# Tuning a minibinder against a Rugamonas universal stress protein

The binder covers a surface of a Rugamonas universal stress protein made up of the target's last β-strand, the helix end and loop leading into it, the N-terminus and one face of a nearby helix. The strand offers backbone hydrogen bonds, and beside it lies a patch of aromatic and aliphatic side chains.

Target sequence: MFTTILVPTDGSELSERAAHAAIEFARDCGAKVEVLAVWQSYPYSPYAEFGAVLDVEAYGKQMLAEAQQAAQRVADDAAEAGVPCTVHVVDSFSPYEEILKAAELYHCDLICMATHGRRGVGQLLLGSQTRLVTTHSPVPVLVYR

Starting binder: SIEEAKEEFREGLRNIKPGEVEPKNPKYAPIISVAKPHPDVKLTPEQIEEIVEHFEKLIKEAQ

Predicted starting complex, target first:
Amino acid sequence: MFTTILVPTDGSELSERAAHAAIEFARDCGAKVEVLAVWQSYPYSPYAEFGAVLDVEAYGKQMLAEAQQAAQRVADDAAEAGVPCTVHVVDSFSPYEEILKAAELYHCDLICMATHGRRGVGQLLLGSQTRLVTTHSPVPVLVYR
Amino acid sequence: SIEEAKEEFREGLRNIKPGEVEPKNPKYAPIISVAKPHPDVKLTPEQIEEIVEHFEKLIKEAQ
């Protein structure tokens, strides 16, 4: 049976539906959940030097706050379901690498994630990240659409 | 039928190879899929049944 499930979230509607389904699955298995939100403190882009971002510190604070809120919404859902849950928030340009690292670090035996993140501002966990996780994961991956 | 879909999925998971994704049936693949990326990644029979039961619940909720 599964014992420790990694649940990445980017705060998108799809990732929240995936996280909810994963929490219900964890409850049915008697597993605990490790929630991971990956955010970027700096707006890395080839075009950043052309002045798209006026205040890097304010950007970083906003991105951190959004990541913390996204992770907390999943943790609140887990608590409501009676599922043990720990939250991790990580600053990185590479969500898929952080997901793979977390699965090893926290001894997860399953990753549950959305097929893609939400398009729009601050959306960093896209379908390419899910594809990279499913290609390189040391554990089975459940993908929700 | 749902029971046929469950059995196909169960057998697919028992025999899943690196780089493969289950279920292969396009009717159910959009709901949930399972990827096995590495030869050393294994699903125990108990884990397979947990996934199959989860799959059934998701299908029923989508109806």
């Amino acid at each position: 049976m599964f014992t420790t499930i990694l649940v990445p979230t980017d705060g998108s509607e799809l990732s929240e539906r995936a996280a909810h389904a994963a929490i219900e699955f964890a409850r049915d298995c008697g597993a605990k959940v490790e929630v991971l939100a990956v955010w970027q403190s700096y707006p890395y882009s080839p075009y950043a030097e052309f002045g798209a971002v006026l205040d890097v510190e304010a950007y970083g604070k906003q991105m951190l706050a959004e990541a913390q809120q996204a992770a907390q919404r999943v943790a609140d859902d887990a608590a409501e379901a009676g599922v043990p849950c720990t939250v991790h928030v990580v600053d990185s340009f590479s969500p898929y690498e952080e997901i793979l690292k977390a699965a090893e670090l926290y001894h997860c035996d399953l990753i549950c994630m959305a097929t893609h993140g939400r398009r729009g501002v601050g959306q960093l966990l896209l379908g390419s990240q899910t594809r990279l996780v499913t290609t390189h994961s040391p554990v089975p991956v459940l993908v929700y659409r | 039928s749902i029971e046929e879909a469950k059995e196909e999925f169960r057998e697919g998971l028992r025999n899943i190879k690196p780089g493969e994704v289950e279920p292969k049936n396009p009717k159910y693949a959009p709901i949930i899929s399972v990827a096995k990326p590495h030869p050393d990644v294994k699903l125990t029979p108990e884990q397979i049944e947990e996934i199959v039961e989860h799959f059934e619940k998701l299908i029923k909720e989508a109806q």

All structures and outcomes here are predictions, with no measurement of structure or affinity behind them.

In the starting model, binder residues 31 to 35 pair with target residues 141 to 145. A binder loop then passes over target Pro138 and Pro140, and the binder's third helix lies across target Met1, Phe2, Phe25 and Tyr144. Each variant is compared with the reference, the best design up to that point. Residues belong to the binder unless marked as the target's.

## 1. Position 54

The variant has tyrosine in place of His54, a third-helix residue that touches target Ala21 and Phe25 and both packs against and hydrogen-bonds to target Tyr144. The calculation disfavors it, and histidine stays. Tyrosine keeps the bond to target Tyr144, adds one to the backbone of target Ala21 and reaches target Leu142, so the contacts do not explain the setback.

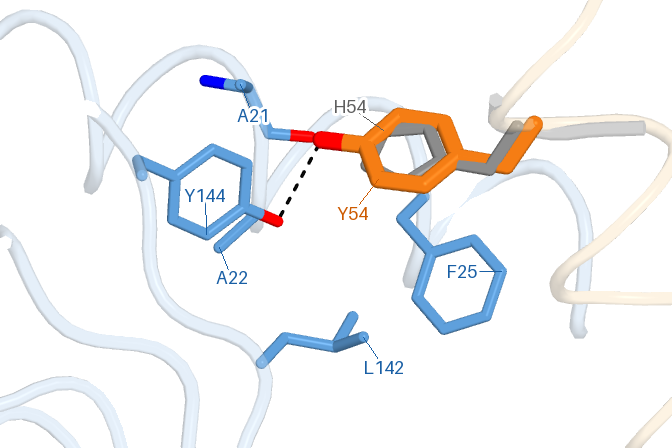
Tyrosine (orange) in place of His54 (gray), with target Ala21, Phe25, Leu142 and Tyr144 (blue). Each close-up shows one of several predicted models, with close polar atoms joined by dashes; the text follows the consensus of the predictions, so the two can differ.

## 2. Positions 35, 37 and 47

Valine goes in place of Ala35, glutamine in place of Pro37 and valine in place of Gln47. The old residues meet target Thr134 and Val141 from the strand, target Thr135 and Ser137 from the loop, and target Met1 and Phe2 from the helix, respectively. The combination is strongly disfavored and set aside.

Val35 keeps alanine's contacts, Gln37 shifts to target Thr134, and Val47 loses target Met1. Although Glu22 gains a salt bridge to target Arg145, Val41 and Leu43 lose packing along target residues 138 to 140. A displaced loop may be the cause, though no single substitution can be blamed.

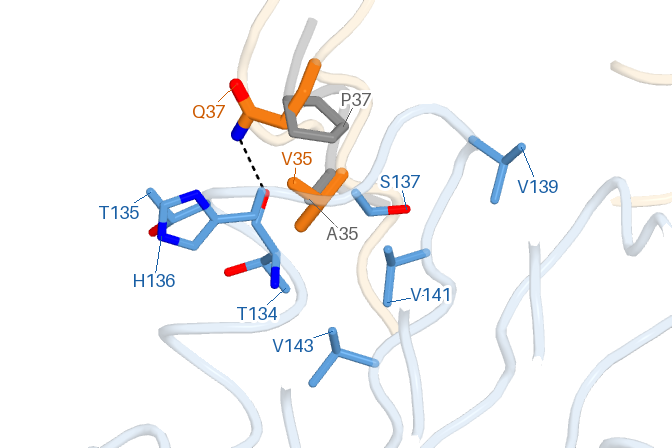
Glutamine in place of Pro37 and valine in place of Ala35, with target Thr134, Thr135, Ser137 and Val141.

## 3. Position 37

Serine in place of Pro37 alters the loop where it rests on target Thr135 and Ser137. The calculation has no real preference, so proline remains. Serine touches target Thr135 and His136, and both it and His38 hydrogen-bond to the backbone of target Ser137, perhaps compensating for the loss of proline's rigidity.

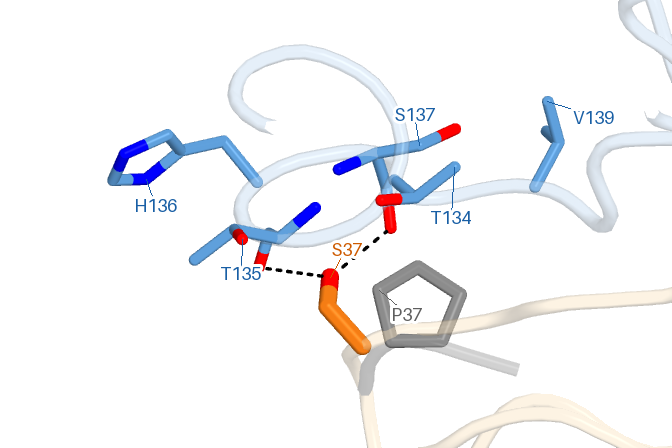
Serine in place of Pro37, with target Thr135, His136 and Ser137.

## 4. Position 34

Isoleucine in place of Val34 enlarges a strand side chain lying against target Leu142. The result is level with the reference, which stands. Isoleucine also reaches target Pro140, but that extra packing appears to add little.

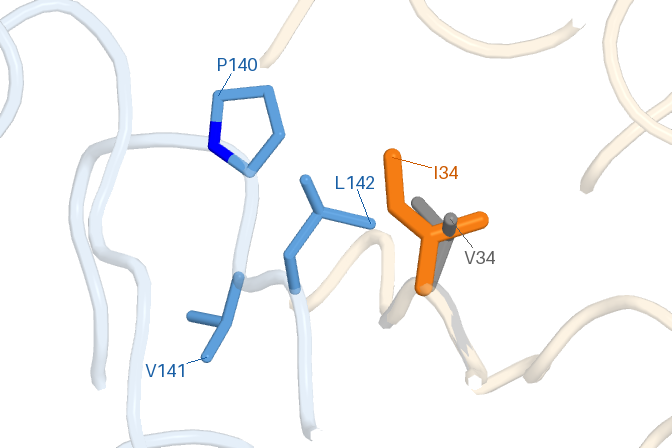
Isoleucine in place of Val34, with target Pro140, Val141 and Leu142.

## 5. Position 35

Valine in place of Ala35 now comes alone, where alanine touches target Thr134 and shares a backbone hydrogen bond with target Val141. It is neither favored nor disfavored, and is not kept. Both interactions survive, while Pro37 loses target Thr135. This substitution alone therefore does not account for variant 2.

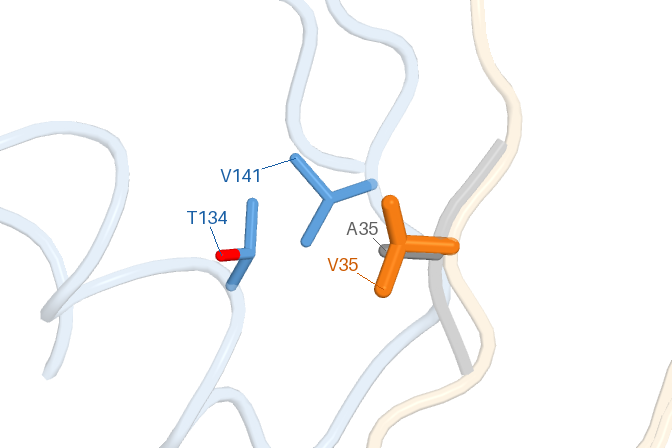
Valine in place of Ala35, with target Thr134 and Val141.

## 6. Position 43

The variant carries arginine in place of Leu43, a loop residue nestled against target Phe2 and Pro140. The calculation strongly disfavors it, and leucine stays. No reliable bound arrangement emerges, so new contacts cannot be read. A charged side chain probably suits this nonpolar spot poorly.

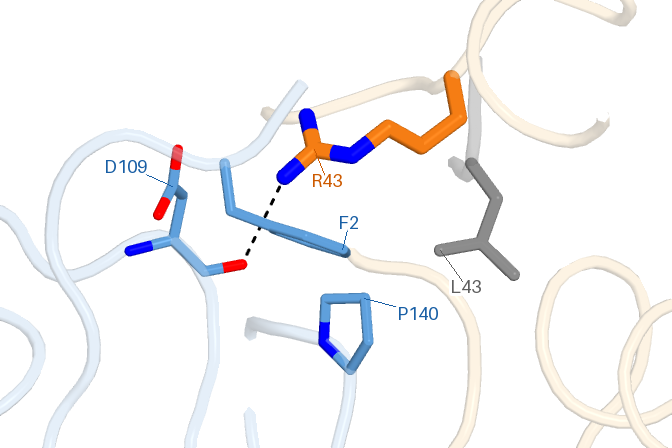
Arginine in place of Leu43, with target Phe2, Asp109 and Pro140.

## 7. Positions 34, 46 and 47

Serine stands in place of Val34, alanine in place of Glu46 and aspartate in place of Gln47. Val34 touches target Leu142, both helix residues touch target Met1, and Gln47 also meets target Phe2. This set is heavily disfavored and dropped. The binder can no longer be placed with confidence. Shorter side chains plausibly weaken packing on strand and helix together, but their effects cannot be separated.

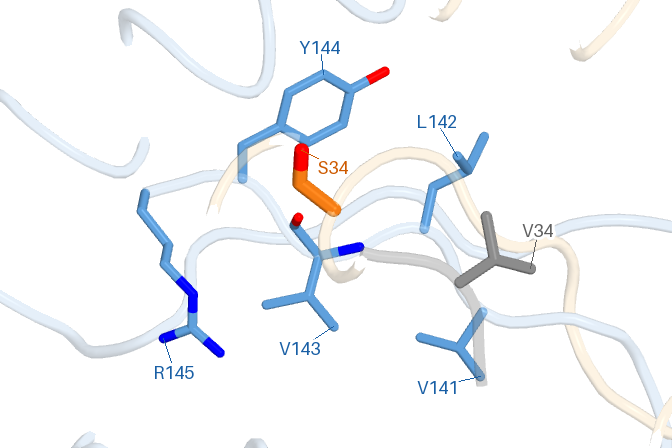
Serine in place of Val34, overlaid on the reference pose, with target residues Val141 to Arg145.

## 8. Position 46

Leucine in place of Glu46 removes a charge early in the third helix, next to target Met1. The calculation is indifferent, and the reference holds. Leucine touches the same methionine, suggesting that this contact does not depend on charge.

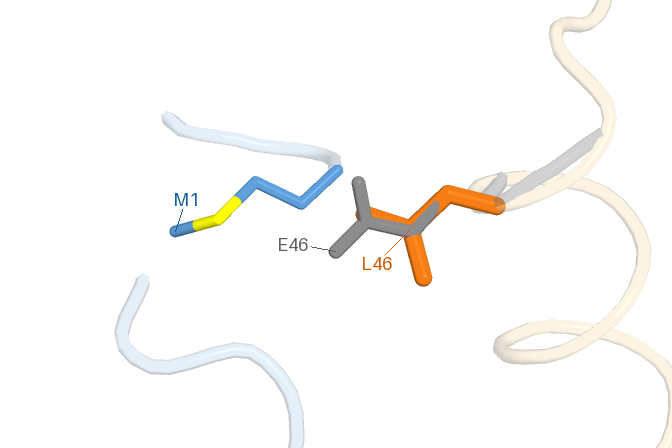
Leucine in place of Glu46, with target Met1.

## 9. Positions 33 and 38

Glutamine in place of Ser33 accompanies lysine in place of His38. Ser33 pairs through its backbone with target Val143, while the loop histidine only grazes target Ser137. The outcome is essentially unchanged, and neither is adopted. Gln33 adds a hydrogen bond to target Arg145, and Lys38 lies against target His136 and Ser137, bonding to the former's backbone. Loss of the backbone bond between Ile31 and target Arg145 may offset these gains.

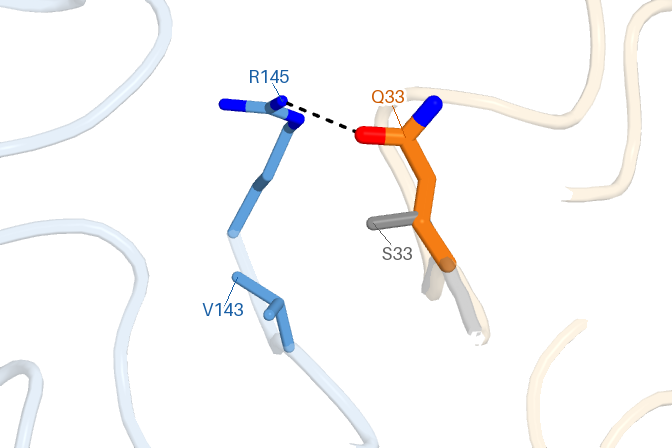
Glutamine in place of Ser33, with target Val143 and Arg145.

## 10. Positions 43 and 47

Here tyrosine is in place of Leu43 and glutamate in place of Gln47. Both old residues touch target Phe2, with leucine also on target Pro140 and glutamine on target Met1. The pair is disfavored by a wide margin and discarded. There is no trustworthy model of the complex. The bulkier ring, the new charge or both may fit badly around target Phe2.

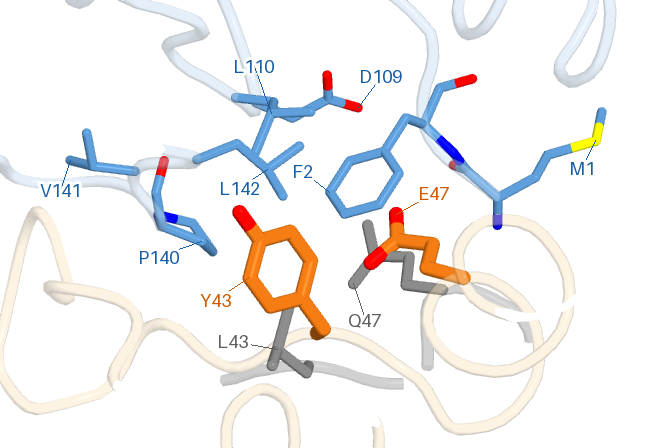
Tyrosine in place of Leu43 and glutamate in place of Gln47, overlaid on the reference pose, with target Met1, Phe2 and Pro140.

## 11. Positions 30, 44 and 50

The substitutions are aspartate in place of Pro30, serine in place of Thr44 and glutamine in place of Glu50. Pro30, in the second helix, brushes target Arg145, and loop residue Thr44 brushes target Met1. Glu50 lies against target Met1, Phe25 and Cys29 and hydrogen-bonds to the backbone of target Phe2. The calculation favors this variant, which becomes the reference.

Gln50 keeps those interactions and adds packing against target Phe2, while Asp30 and Ser44 stay peripheral. A neutral amide may be easier to bury here than a carboxylate, although the gain belongs to all three substitutions together.

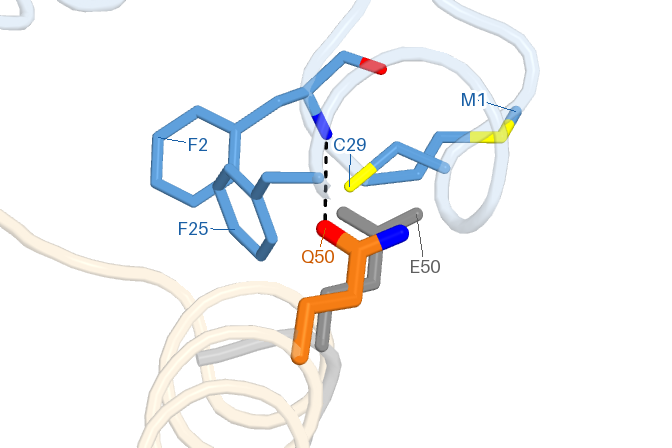
Glutamine in place of Glu50, with target Met1, Phe2, Phe25 and Cys29.

## 12. Positions 33 and 51

Glutamine in place of Ser33 returns, with leucine in place of Ile51. In the current reference, Ser33 already bonds to target Arg145 as well as Val143, and helix residue Ile51 touches target Phe2. The calculation finds little difference, so the reference stays. Gln33 repeats serine's bonds, and Leu51 extends to target Phe25 and Leu142 without evident benefit.

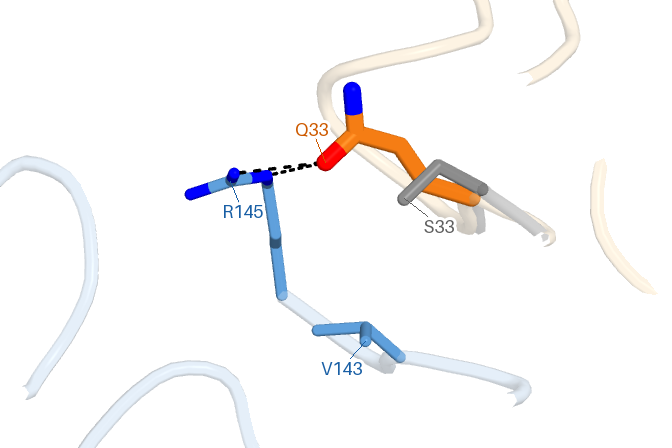
Glutamine in place of Ser33, beside target Val143 and Arg145.

## 13. Positions 32 and 35

The strand takes valine in place of Ile32, which lies on target Leu142 and Tyr144, and glutamine in place of Ala35, which meets target Thr134 and Val141. The variant is disfavored and not retained. Gln35 preserves alanine's contacts, but Val32 loses target Leu142 and Pro37 loses target Thr135. Either substitution could be responsible.

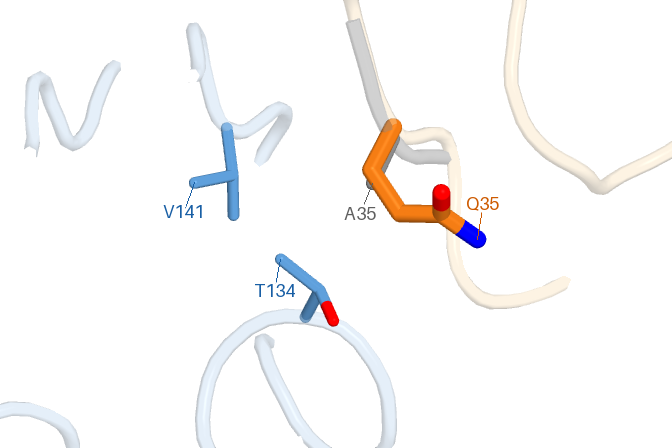
Glutamine in place of Ala35, with target Thr134 and Val141.

## 14. Positions 32 and 33

Glycine in place of Ile32 removes the side chain touching target Leu142 and Tyr144, and glutamine in place of Ser33 changes the residue bonded to target Val143 and Arg145. The pair is favored by the calculation, and both carry forward.

Gly32 only skims the target strand and Gln33 keeps serine's bonds, while Phe55 now reaches target Leu142 and Pro37 gains target His136. Removing bulk may let the helix settle closer. Earlier variants containing Gln33 were neutral, which points toward glycine or the combination, but glycine is not tested alone.

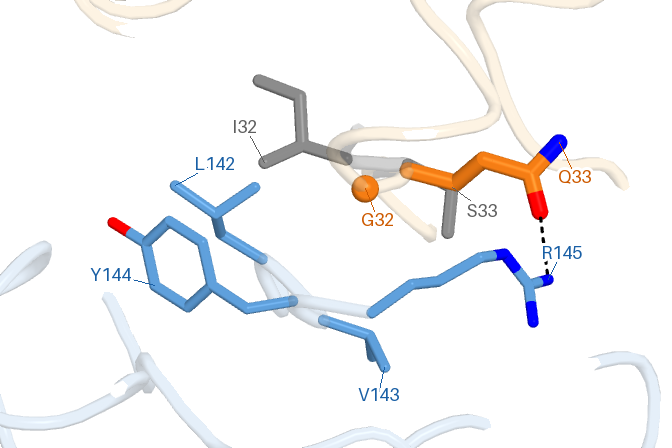
Glycine in place of Ile32 and glutamine in place of Ser33, with target residues Leu142 to Arg145.

## 15. Position 35

Serine in place of Ala35 adds a hydroxyl beside target Thr134. The calculation rates the two about equally, and alanine remains. The backbone bond to target Val141 persists and Gln33 gains packing on target Val143, while Ser35 loses target Thr134 and Pro37 loses target His136. Backbone pairing seems to matter more here than the side-chain contact.

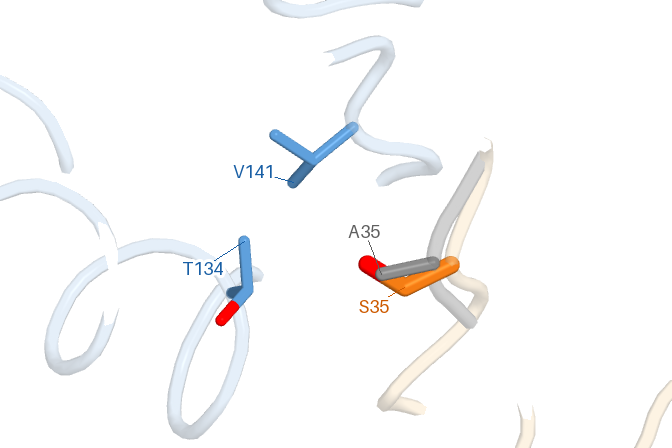
Serine in place of Ala35, with target Thr134 and Val141.

## 16. Positions 51, 54 and 55

The third helix receives valine in place of Ile51, asparagine in place of His54 and tyrosine in place of Phe55. Ile51 touches target Phe2, His54 meets target Ala21, Phe25 and Tyr144, and Phe55 touches target Leu142. The calculation strongly disfavors the set, and none is kept.

Val51 retains its contact. Asn54 still touches target Phe25 and bonds to target Tyr144, but loses packing against that ring and target Ala21. Tyr55 has no stable contact, and Ile31 loses its backbone bond to target Arg145, although Asp30 now rests against that residue. Thinner coverage of the hydrophobic patch is a likely cause.

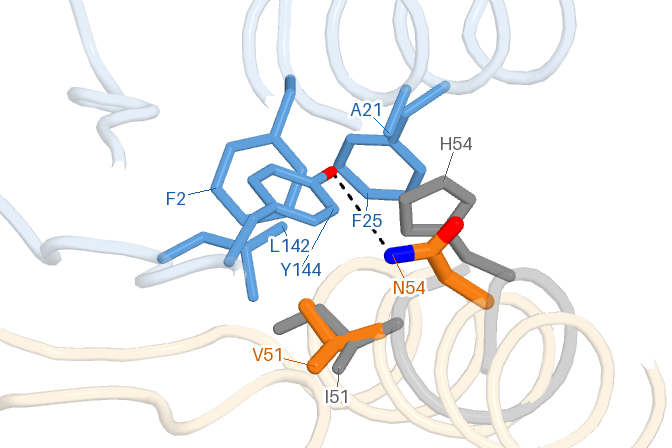
Asparagine in place of His54 and valine in place of Ile51, with target Phe2, Ala21, Phe25, Leu142 and Tyr144.

## 17. Position 32

Proline goes in place of Gly32, which lightly touches target residues 143 to 145. It is sharply disfavored, and glycine stays. Proline gains packing on target Tyr144, but Ile31 loses its backbone bond to target Arg145, Pro37 leaves target His136 and Leu43 leaves target Phe2. Proline's constrained backbone probably distorts the paired strand.

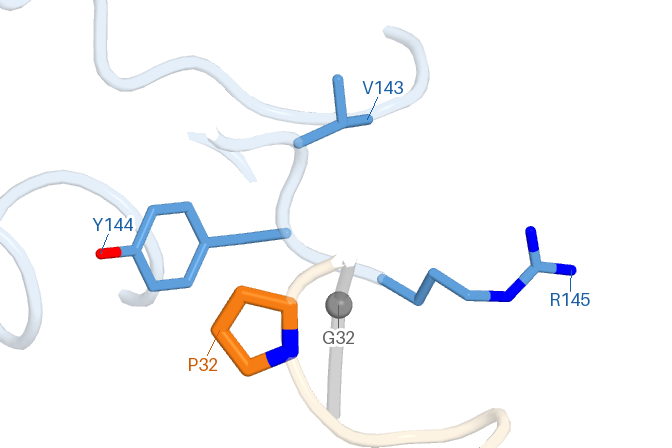
Proline in place of Gly32, with target Val143, Tyr144 and Arg145.

## 18. Position 36

Leucine in place of Lys36 changes a loop residue just past the strand that has no lasting contact with the target. The calculation favors it, making it the reference. Leucine settles on target Pro140, a nonpolar match that apparently outweighs Pro37 losing target His136 and Val41 losing target Val139.

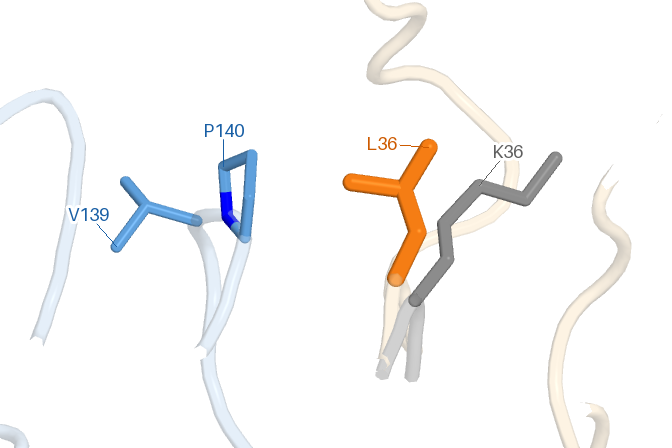
Leucine in place of Lys36, with target Val139 and Pro140.

## The resulting design

Variant 18 is the best overall, carrying Asp30, Gly32, Gln33, Leu36, Ser44 and Gln50. The calculation strongly favors it over the start and models its interface with confidence.

Final binder: SIEEAKEEFREGLRNIKPGEVEPKNPKYADIGQVALPHPDVKLSPEQIEQIVEHFEKLIKEAQ

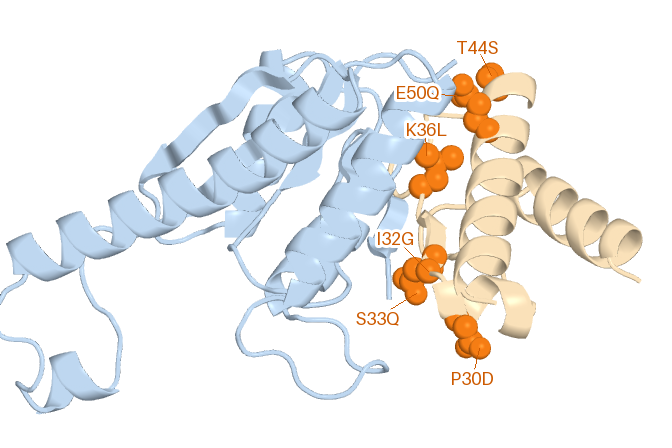
The final complex, with the target pale blue, the binder pale orange and side chains that differ from the start as orange spheres.

## What this target wants from a binder

The predictions favor a strand whose backbone at positions 31, 33 and 35 pairs with target Arg145, Val143 and Val141. Its side chains have some latitude: valine or isoleucine at 34, and alanine, serine or valine at 35. Glycine at 32 is favored together with glutamine at 33.

Beside the strand, they favor nonpolar cover, with Leu36 and Leu43 on target Pro140, Leu43 and Ile51 on target Phe2, and Phe55 on target Leu142. The preferred helix presents neutral glutamines at 47 and 50 to the target's N-terminus, and histidine at 54 to target Phe25 and Tyr144. Leu58 on target Tyr144 and the salt bridge from Lys57 to target Asp28 are present at both start and finish but remain untested.

The predictions argue against proline at 32, arginine at 43 and tyrosine at 54. Combinations that replace Gln47 or trim the helix's contact face also fare poorly, though their individual causes are unresolved. Added contacts alone do not ensure better predicted binding, and the favored designs preserve both the strand pairing and the packing around target Phe2.